The target is the aspartyl-tRNA synthetase of Ferrovibrio. Its site is a set of strands and neighbouring loops that present a mixture of aromatic, aliphatic, polar and charged side chains.

Target sequence: MTTAQTSTRVPADLPEKGADSGLPLPRFVSLAAEKVNARTGPGSRYPIAWQYQRRGLPVEVVAEYEYWRRIRDHDGTETWVHKNLTSGRRYAVVEGGVRSLFRKPDADTEVLLTAETGVQARLRKCPDAMWCQVEIAGTKGWMPRSWLWGLYPGEVFD

The starting design is a 75-residue minibinder: QNPPVKVNIQPYYLVLEAIAKERIKKFAKKASPEEVEKKEEQMEEVISNILDRTNVTGMTAEELEEEFNKLLAKQ

The predicted pose of the binder on its target:
Amino acid sequence: MTTAQTSTRVPADLPEKGADSGLPLPRFVSLAAEKVNARTGPGSRYPIAWQYQRRGLPVEVVAEYEYWRRIRDHDGTETWVHKNLTSGRRYAVVEGGVRSLFRKPDADTEVLLTAETGVQARLRKCPDAMWCQVEIAGTKGWMPRSWLWGLYPGEVFD
Amino acid sequence: QNPPVKVNIQPYYLVLEAIAKERIKKFAKKASPEEVEKKEEQMEEVISNILDRTNVTGMTAEELEEEFNKLLAKQ
Repeated sequence: MTTAQTSTRVPADLPEKGADSGLPLPRFVSLAAEKVNARTGPGSRYPIAWQYQRRGLPVEVVAEYEYWRRIRDHDGTETWVHKNLTSGRRYAVVEGGVRSLFRKPDADTEVLLTAETGVQARLRKCPDAMWCQVEIAGTKGWMPRSWLWGLYPGEVFD
Repeated sequence: QNPPVKVNIQPYYLVLEAIAKERIKKFAKKASPEEVEKKEEQMEEVISNILDRTNVTGMTAEELEEEFNKLLAKQ
């Protein structure tokens, strides 16, 4: 049973809902398998264009059709994957160079580790507009939200 | 070393699809439409299994056909 994280965001207009799940569109999810075949349409009859190779990769669900989810990745590529290959567990990807993971939500506190761009971080909570508590390689700490891809502006969850 | 985020699988898929289409074309000469449809489903399942189980990046057309034949024999 997959547990989905619930978050608050500020949409520019009324949010749409997924026709299958009833959940908001768009929304961030993560890939649930090490290999995910991504197809040109919603069904196994459609050609495979890409294969994702990262469990936990954050992607946006932008449409739903039956058991299929149209996802959008960091590069803007949109393809279709089976819903069982997505999870509500939230991750982000570090951006902008080498970034520090801080002991507290304060850049003047101890640096626990550094992470390069592309490193996946499990999002544990984002209690305000400035900071998220994340987990990287088993270490829990804090990063500014602006260093992470996988979040909507103003999105809060705790 | 981190694996790539995604791989352009389309070139390998197209080779496998071409192999499947040729096999179906020959099969269809003496088969009903229902039999052809079932064969098409079988071939698509074989292709998906190859892409799921095998690192196809860098394989030649001959290597891809070998994998195709191996998995088809299991059907």

Binder residues 5 to 10, a short strand and its flanks, run alongside target residues Ala49 to Gln53, while the binder's second helix lies near target Asn37 and Arg39. Each variant is compared with the parent, meaning the best design up to that point. All structures and binding effects described here are computed predictions, not laboratory measurements.

The first variant combines Pro3→Tyr and Val7→Tyr. In the binder, loop residue Pro3 makes a backbone hydrogen bond to target Arg54, and strand residue Val7 pairs with the backbone of target Gln51 while resting against Gln53. The modelled interface deteriorates, and the starting design stays the parent. The variant cannot be placed reliably on the target. Two bulky rings may be hard to fit along this closely paired stretch, but their effects cannot be separated.

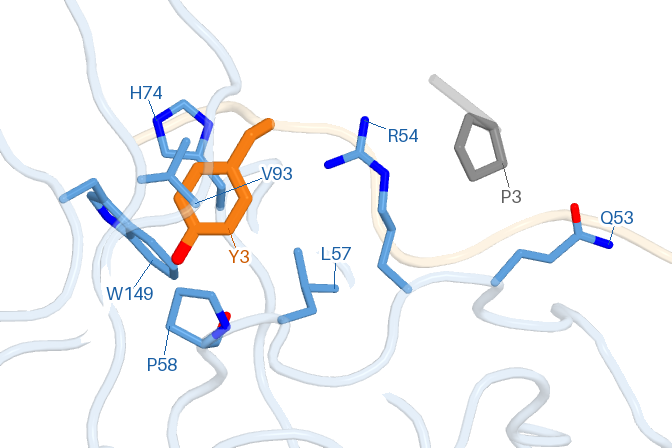
Pro3→Tyr laid onto the parent's pose near target Gln53, Arg54 and Leu57, with the old side chain gray, the new one orange and target residues blue. In every panel, a dashed line is a polar contact in that particular model; the text goes by what most predictions agree on, which may be fewer bonds.

Gln10→Leu changes a residue early in the binder's first helix, whose only contact is a backbone hydrogen bond with target Ala49. The modelled interface improves greatly, and this variant becomes the parent. Leucine keeps the bond and also lies against Ala49. A nonpolar side chain probably suits alanine's methyl group better than an amide does, and may help shield the backbone bond from water.

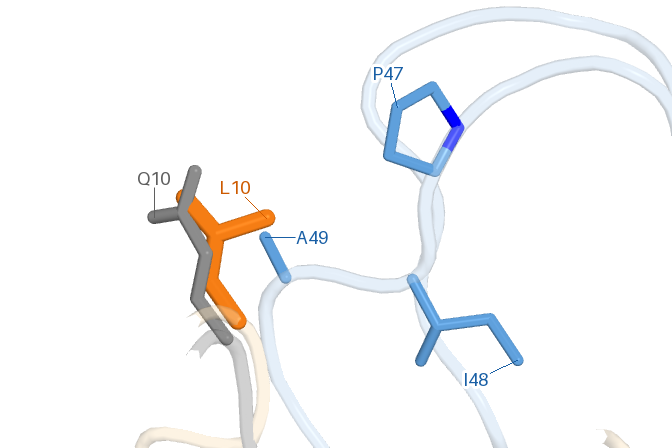
Gln10→Leu beside target Pro47, Ile48 and Ala49.

Val5→Glu comes together with Glu41→Lys. Binder Val5, in the loop before the strand, touches target Tyr52 and Leu57 and pairs with the backbone of Gln53; Glu41, in the second helix, has no lasting target contact. With both mutations the modelled interface deteriorates, so neither is kept. Glu5 retains the backbone bond and Leu57 and gains a hydrogen bond to target His74, but it loses Tyr52 and brings negative charge close to target Asp73 and Asp75, which probably repel it. Elsewhere, binder Pro3 loses its bond to target Arg54, and binder Ile9 gains contact with target Gln51.

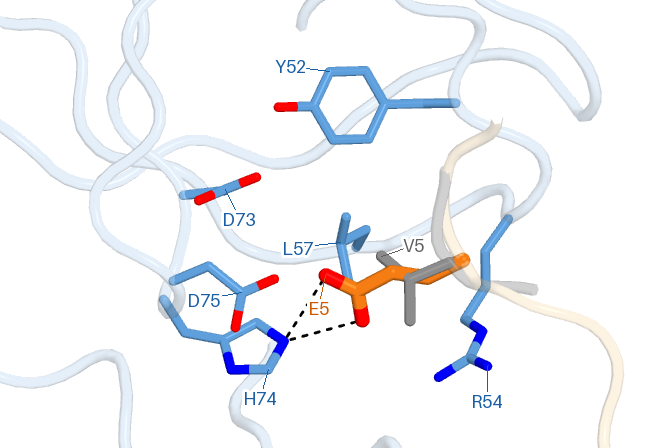
Val5→Glu from the paired mutations, near target Tyr52, Leu57, Asp73, His74 and Asp75.

Val5→Glu is then made alone, again replacing the valine that sits against target Tyr52 and Leu57. Here too the modelled interface deteriorates, and the parent stands. The glutamate makes the same contacts as before, so this mutation is harmful without any change at position 41. The bond to target His74 apparently cannot pay for lost nonpolar contact and an acid placed beside two aspartates.

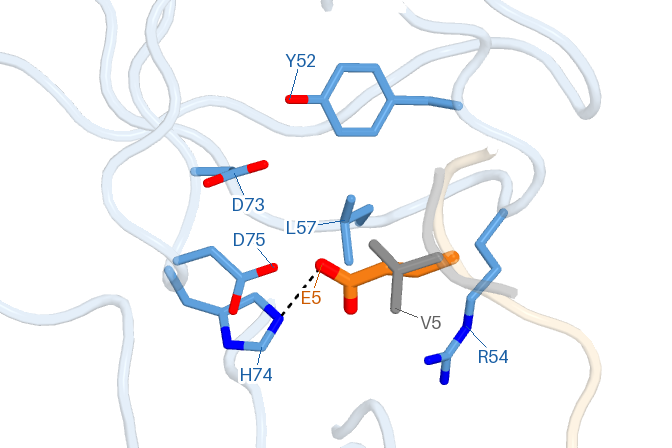
Val5→Glu alone, among target Tyr52, Leu57, Asp73, His74 and Asp75.

Leu10→Phe puts an aromatic ring in place of the binder leucine that covers target Ala49. The modelled interface deteriorates, and leucine stays. Phenylalanine preserves both interactions with Ala49 and even reaches target Pro47, so the contacts do not explain the result. The rigid ring may simply fit this spot less comfortably.

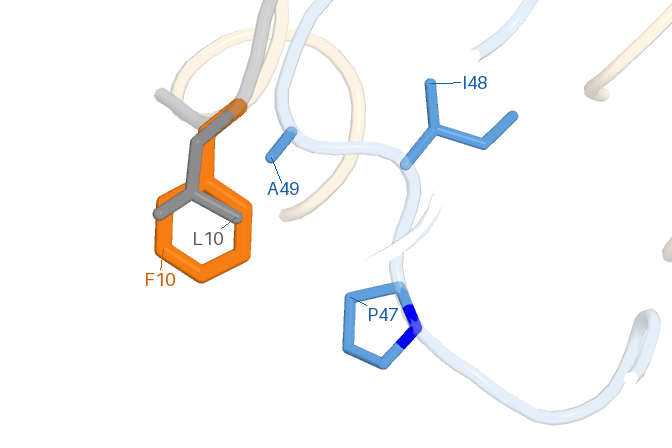
Leu10→Phe with target Pro47, Ile48 and Ala49.

In the binder's strand, Lys6→Met replaces a residue that lies against target Trp50, Tyr52 and Thr77 and forms salt bridges with Asp73 and Asp75. The result is a large deterioration of the modelled interface, and Lys6 is retained. Methionine touches the same three uncharged residues but cannot form the salt bridges, which suggests that the charged tip supplies much of lysine's value. Binder Asp52 also loses a backbone hydrogen bond to target Lys35, while binder Ile9 picks up target Gln51.

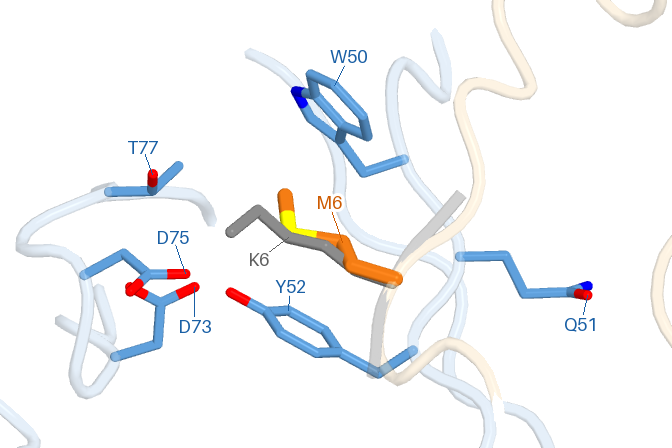
Lys6→Met among target Trp50, Tyr52, Asp73, Asp75 and Thr77.

Another variant joins Leu10→Glu with Thr54→Tyr. Binder Leu10 rests on target Ala49, and Thr54, in a binder loop, only grazes target Lys35. The modelled interface deteriorates sharply, and both mutations are dropped. Glu10 keeps the backbone bond to Ala49 without the side-chain contact, Tyr54 makes a backbone hydrogen bond to Lys35, and binder Ile9 reaches target Gln51. Losing nonpolar cover at position 10 is a plausible cause, given how glutamine fares there, although the tyrosine may contribute.

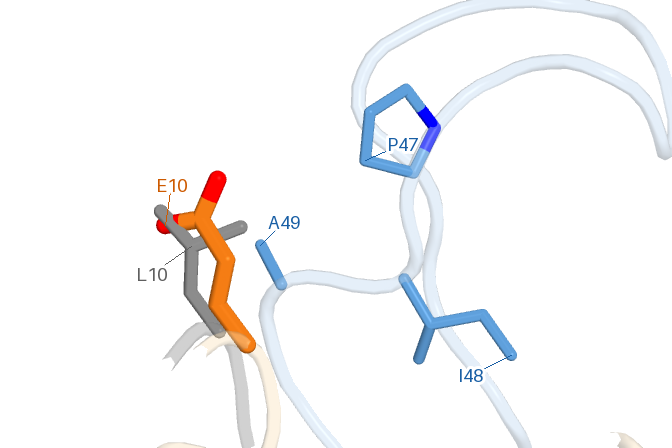
Leu10→Glu next to target Pro47, Ile48 and Ala49.

Asp52→Gln lengthens and neutralizes a second-helix residue that hydrogen bonds to target Asn37 and, through its backbone, to Lys35. The modelled interface is about as good as before, so the parent keeps aspartate. Gln52 bonds to the backbone of Lys35 instead, binder Ser48 takes up a bond to Asn37, and binder Ile9 touches target Gln51. One polar arrangement seems to replace another of similar worth.

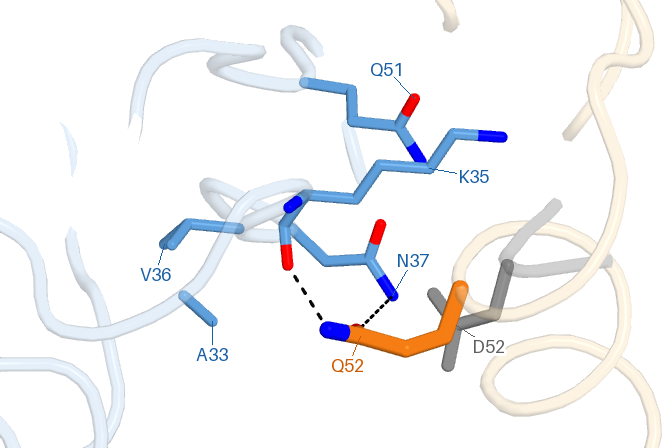
Asp52→Gln near target Lys35, Val36, Asn37 and Gln51.

Ile9→Val removes one carbon at the start of the binder's first helix, where isoleucine contacts target Ile48, Ala49 and Trp50 and pairs with the Ala49 backbone. The modelled interface improves, and Val9 joins Leu10 in the parent. Valine holds the backbone bond, Ile48 and Trp50, and trades side-chain contact with Ala49 for target Gln51. The smaller branched group may settle more easily here; the Gln51 contact alone is an unlikely explanation, since isoleucine makes it in several discarded variants.

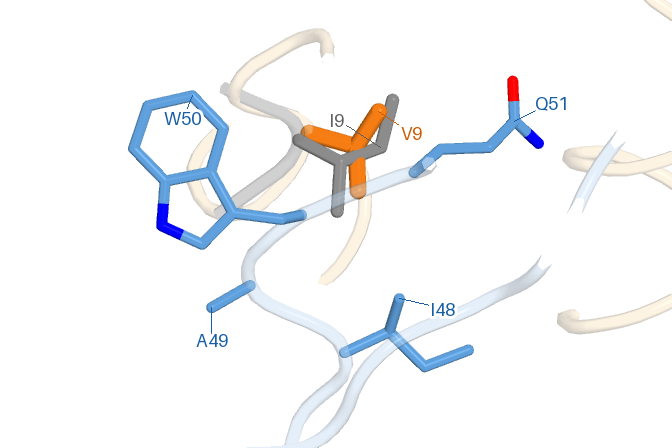
Ile9→Val against target Ile48, Ala49, Trp50 and Gln51.

Val9→Asn substitutes a polar residue of similar size for the valine touching target Ile48, Trp50 and Gln51. This time the modelled interface deteriorates severely, and valine remains. No dependable bound arrangement emerges, so new contacts cannot be assigned. An amide here would probably have to shed water without finding enough hydrogen-bond partners in return.

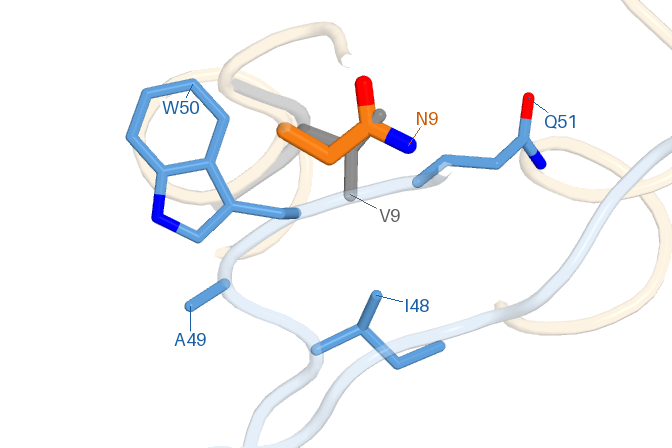
Val9→Asn with target Ile48, Ala49, Trp50 and Gln51.

Lys6→Glu reverses the charge of the binder residue that crosses target Trp50, Tyr52 and Thr77 to meet Asp73 and Asp75. The modelled interface deteriorates greatly, leaving the parent as it is. The binder's position on the target becomes uncertain. Repulsion from the two aspartates is the likely reason, and together with the methionine result it points to a need for positive charge.

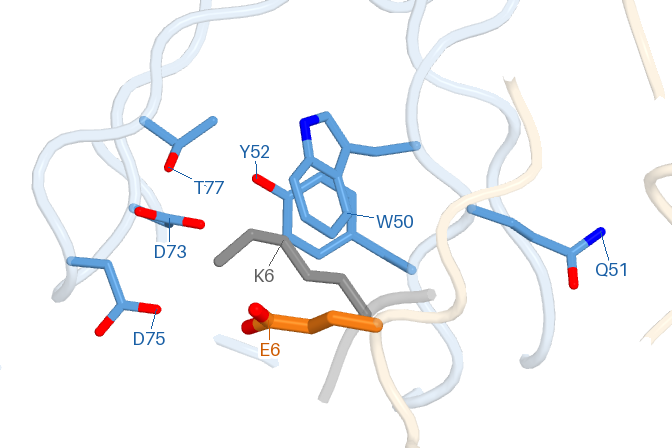
Lys6→Glu laid onto the parent's pose, near target Trp50, Tyr52, Asp73 and Asp75.

Val9→Met places a longer, flexible side chain where the binder's valine meets target Ile48, Trp50 and Gln51. A steep deterioration of the modelled interface follows, and Val9 is kept. Methionine has the same partners and backbone bond, and binder Asp52 gains a hydrogen bond to Gln51, so the contacts offer no explanation. With valine ahead of isoleucine and far ahead of methionine and asparagine, the position appears to favor a compact, branched, nonpolar residue.

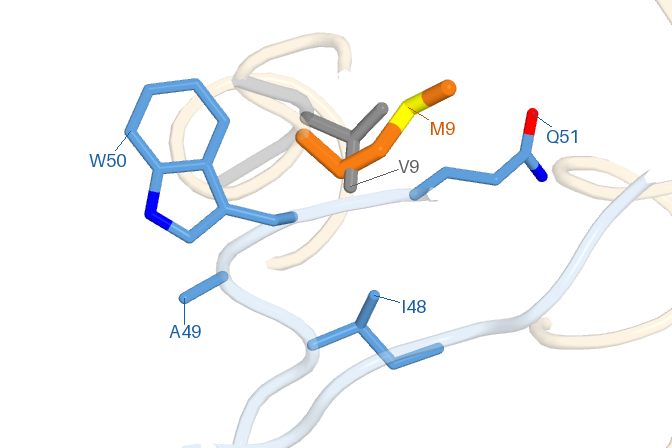
Val9→Met beside target Ile48, Ala49, Trp50 and Gln51.

Glu45→Lys and Asp52→Leu are made together in the binder's second helix. Glu45 has no persistent target contact, whereas Asp52 hydrogen bonds to target Lys35 and Asn37. The modelled interface improves, and both mutations pass into the parent. Leu52 lies against Lys35 and Asn37 in place of those bonds, binder Ser48 gains a backbone hydrogen bond to Asn37, and Lys45 finds no steady partner. Leucine's fit against the carbon portions of these side chains may be responsible, but neither mutation is tested alone, and a longer-range charge effect from Lys45 is possible.

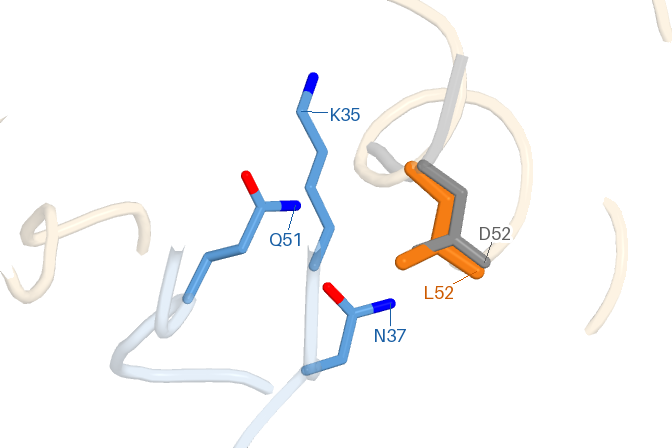
Asp52→Leu near target Lys35, Asn37 and Gln51.

Asn8→Trp is paired with Leu51→Phe. Asn8, in the binder's strand, touches target Trp50; Leu51, in its second helix, touches target Ile48 and makes a backbone hydrogen bond to Gln51. The modelled interface deteriorates by a wide margin, and the pair is set aside. The prediction gives no trustworthy placement for this binder. Either ring could crowd the region around the paired strands, and the effect cannot be assigned to one of them.

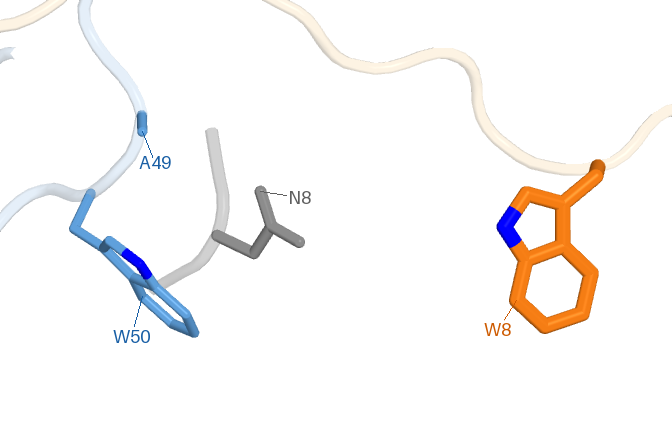
Asn8→Trp laid onto the parent's pose, beside target Ala49 and Trp50.

Ser48→Asp adds a charge to the second helix, where the parent's serine bonds to target Asn37 through both backbone and side chain. The modelled interface deteriorates, so serine stays. Asp48 gives up those bonds for a salt bridge with target Arg39, while binder Glu44 loses its own bridge to Arg39 and hydrogen bonds to target Ser44. The new salt bridge thus seems merely to displace an existing one, at the cost of the Asn37 bonds.

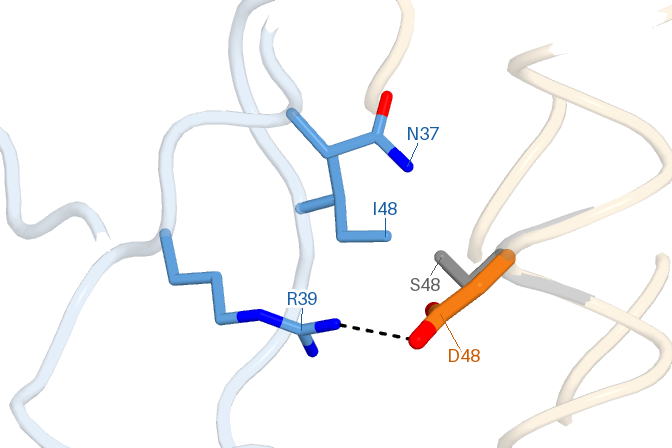
Ser48→Asp with target Asn37, Arg39 and Ile48.

Leu52→Ile moves the branch point of the binder side chain resting on target Lys35 and Asn37. The modelled interface holds roughly level, and the parent keeps leucine. Isoleucine touches both residues and adds a backbone hydrogen bond to Lys35. This position appears less particular about shape than position 9.

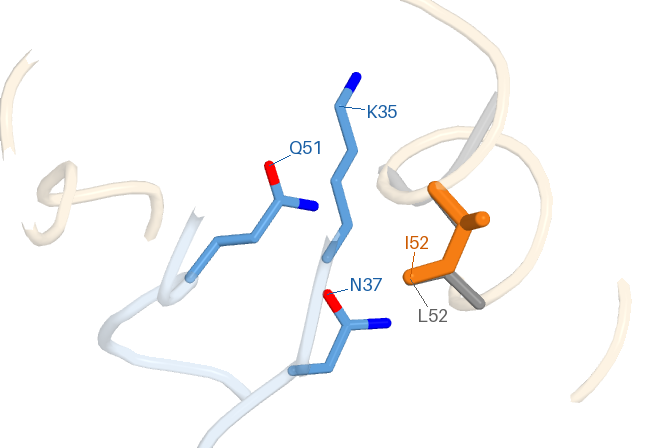
Leu52→Ile beside target Lys35, Asn37 and Gln51.

Glu37→Leu and Arg53→Ser replace two charged residues of the binder's second helix, neither in steady contact with the target. The modelled interface is essentially unchanged, and the mutations are not carried forward. The new residues make no lasting contact either, which probably explains the indifference.

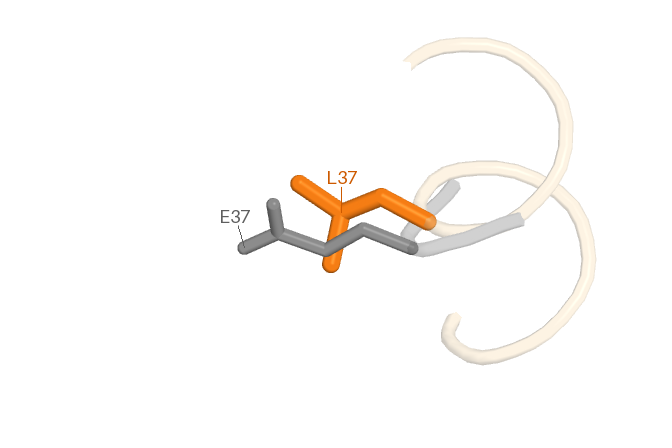
Glu37→Leu on the binder, with no target residue close enough to be drawn.

The best design overall carries Ile9→Val, Gln10→Leu, Glu45→Lys and Asp52→Leu. Its modelled interface is greatly improved over the start and is predicted with confidence.

Final sequence: QNPPVKVNVLPYYLVLEAIAKERIKKFAKKASPEEVEKKEEQMEKVISNILLRTNVTGMTAEELEEEFNKLLAKQ

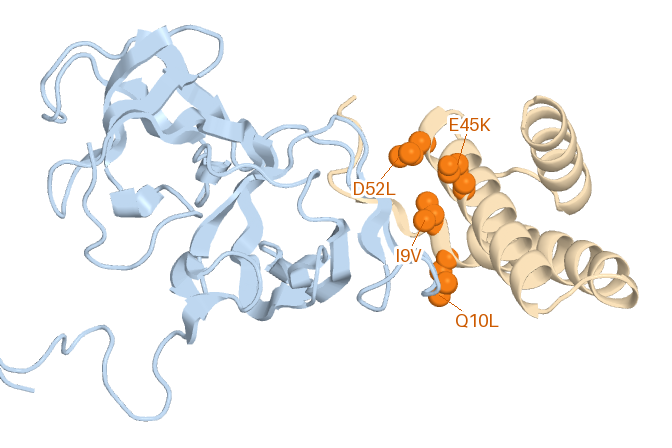
The whole final complex, with the target pale blue, the binder pale orange and the side chains that differ from the start as orange spheres.

The predictions favor a binder whose backbone, at positions 5, 7, 9 and 10, pairs with target Gln53, Gln51 and Ala49. Along that stretch, position 6 calls for lysine, with its carbon chain against target Trp50, Tyr52 and Thr77 and its charge at Asp73 and Asp75. Position 5 suits a nonpolar residue such as valine against target Tyr52 and Leu57. Among the residues tried, compact valine does best at position 9, against target Ile48, Trp50 and Gln51, and leucine does best at position 10, over Ala49.

On the binder's second helix, the favored arrangement has Glu44 bridging to target Arg39, Ser48 bonding to target Asn37, and leucine or isoleucine at position 52 against target Lys35 and Asn37, both assessed only alongside binder Lys45. The predictions argue against acids at binder positions 5, 6 and 48, loss of the positive charge at 6, a polar or long side chain at 9, and phenylalanine or a polar residue at 10. Large aromatics at 3 and 7, or at 8 and 51, are also disfavored, though that evidence comes only from paired mutations.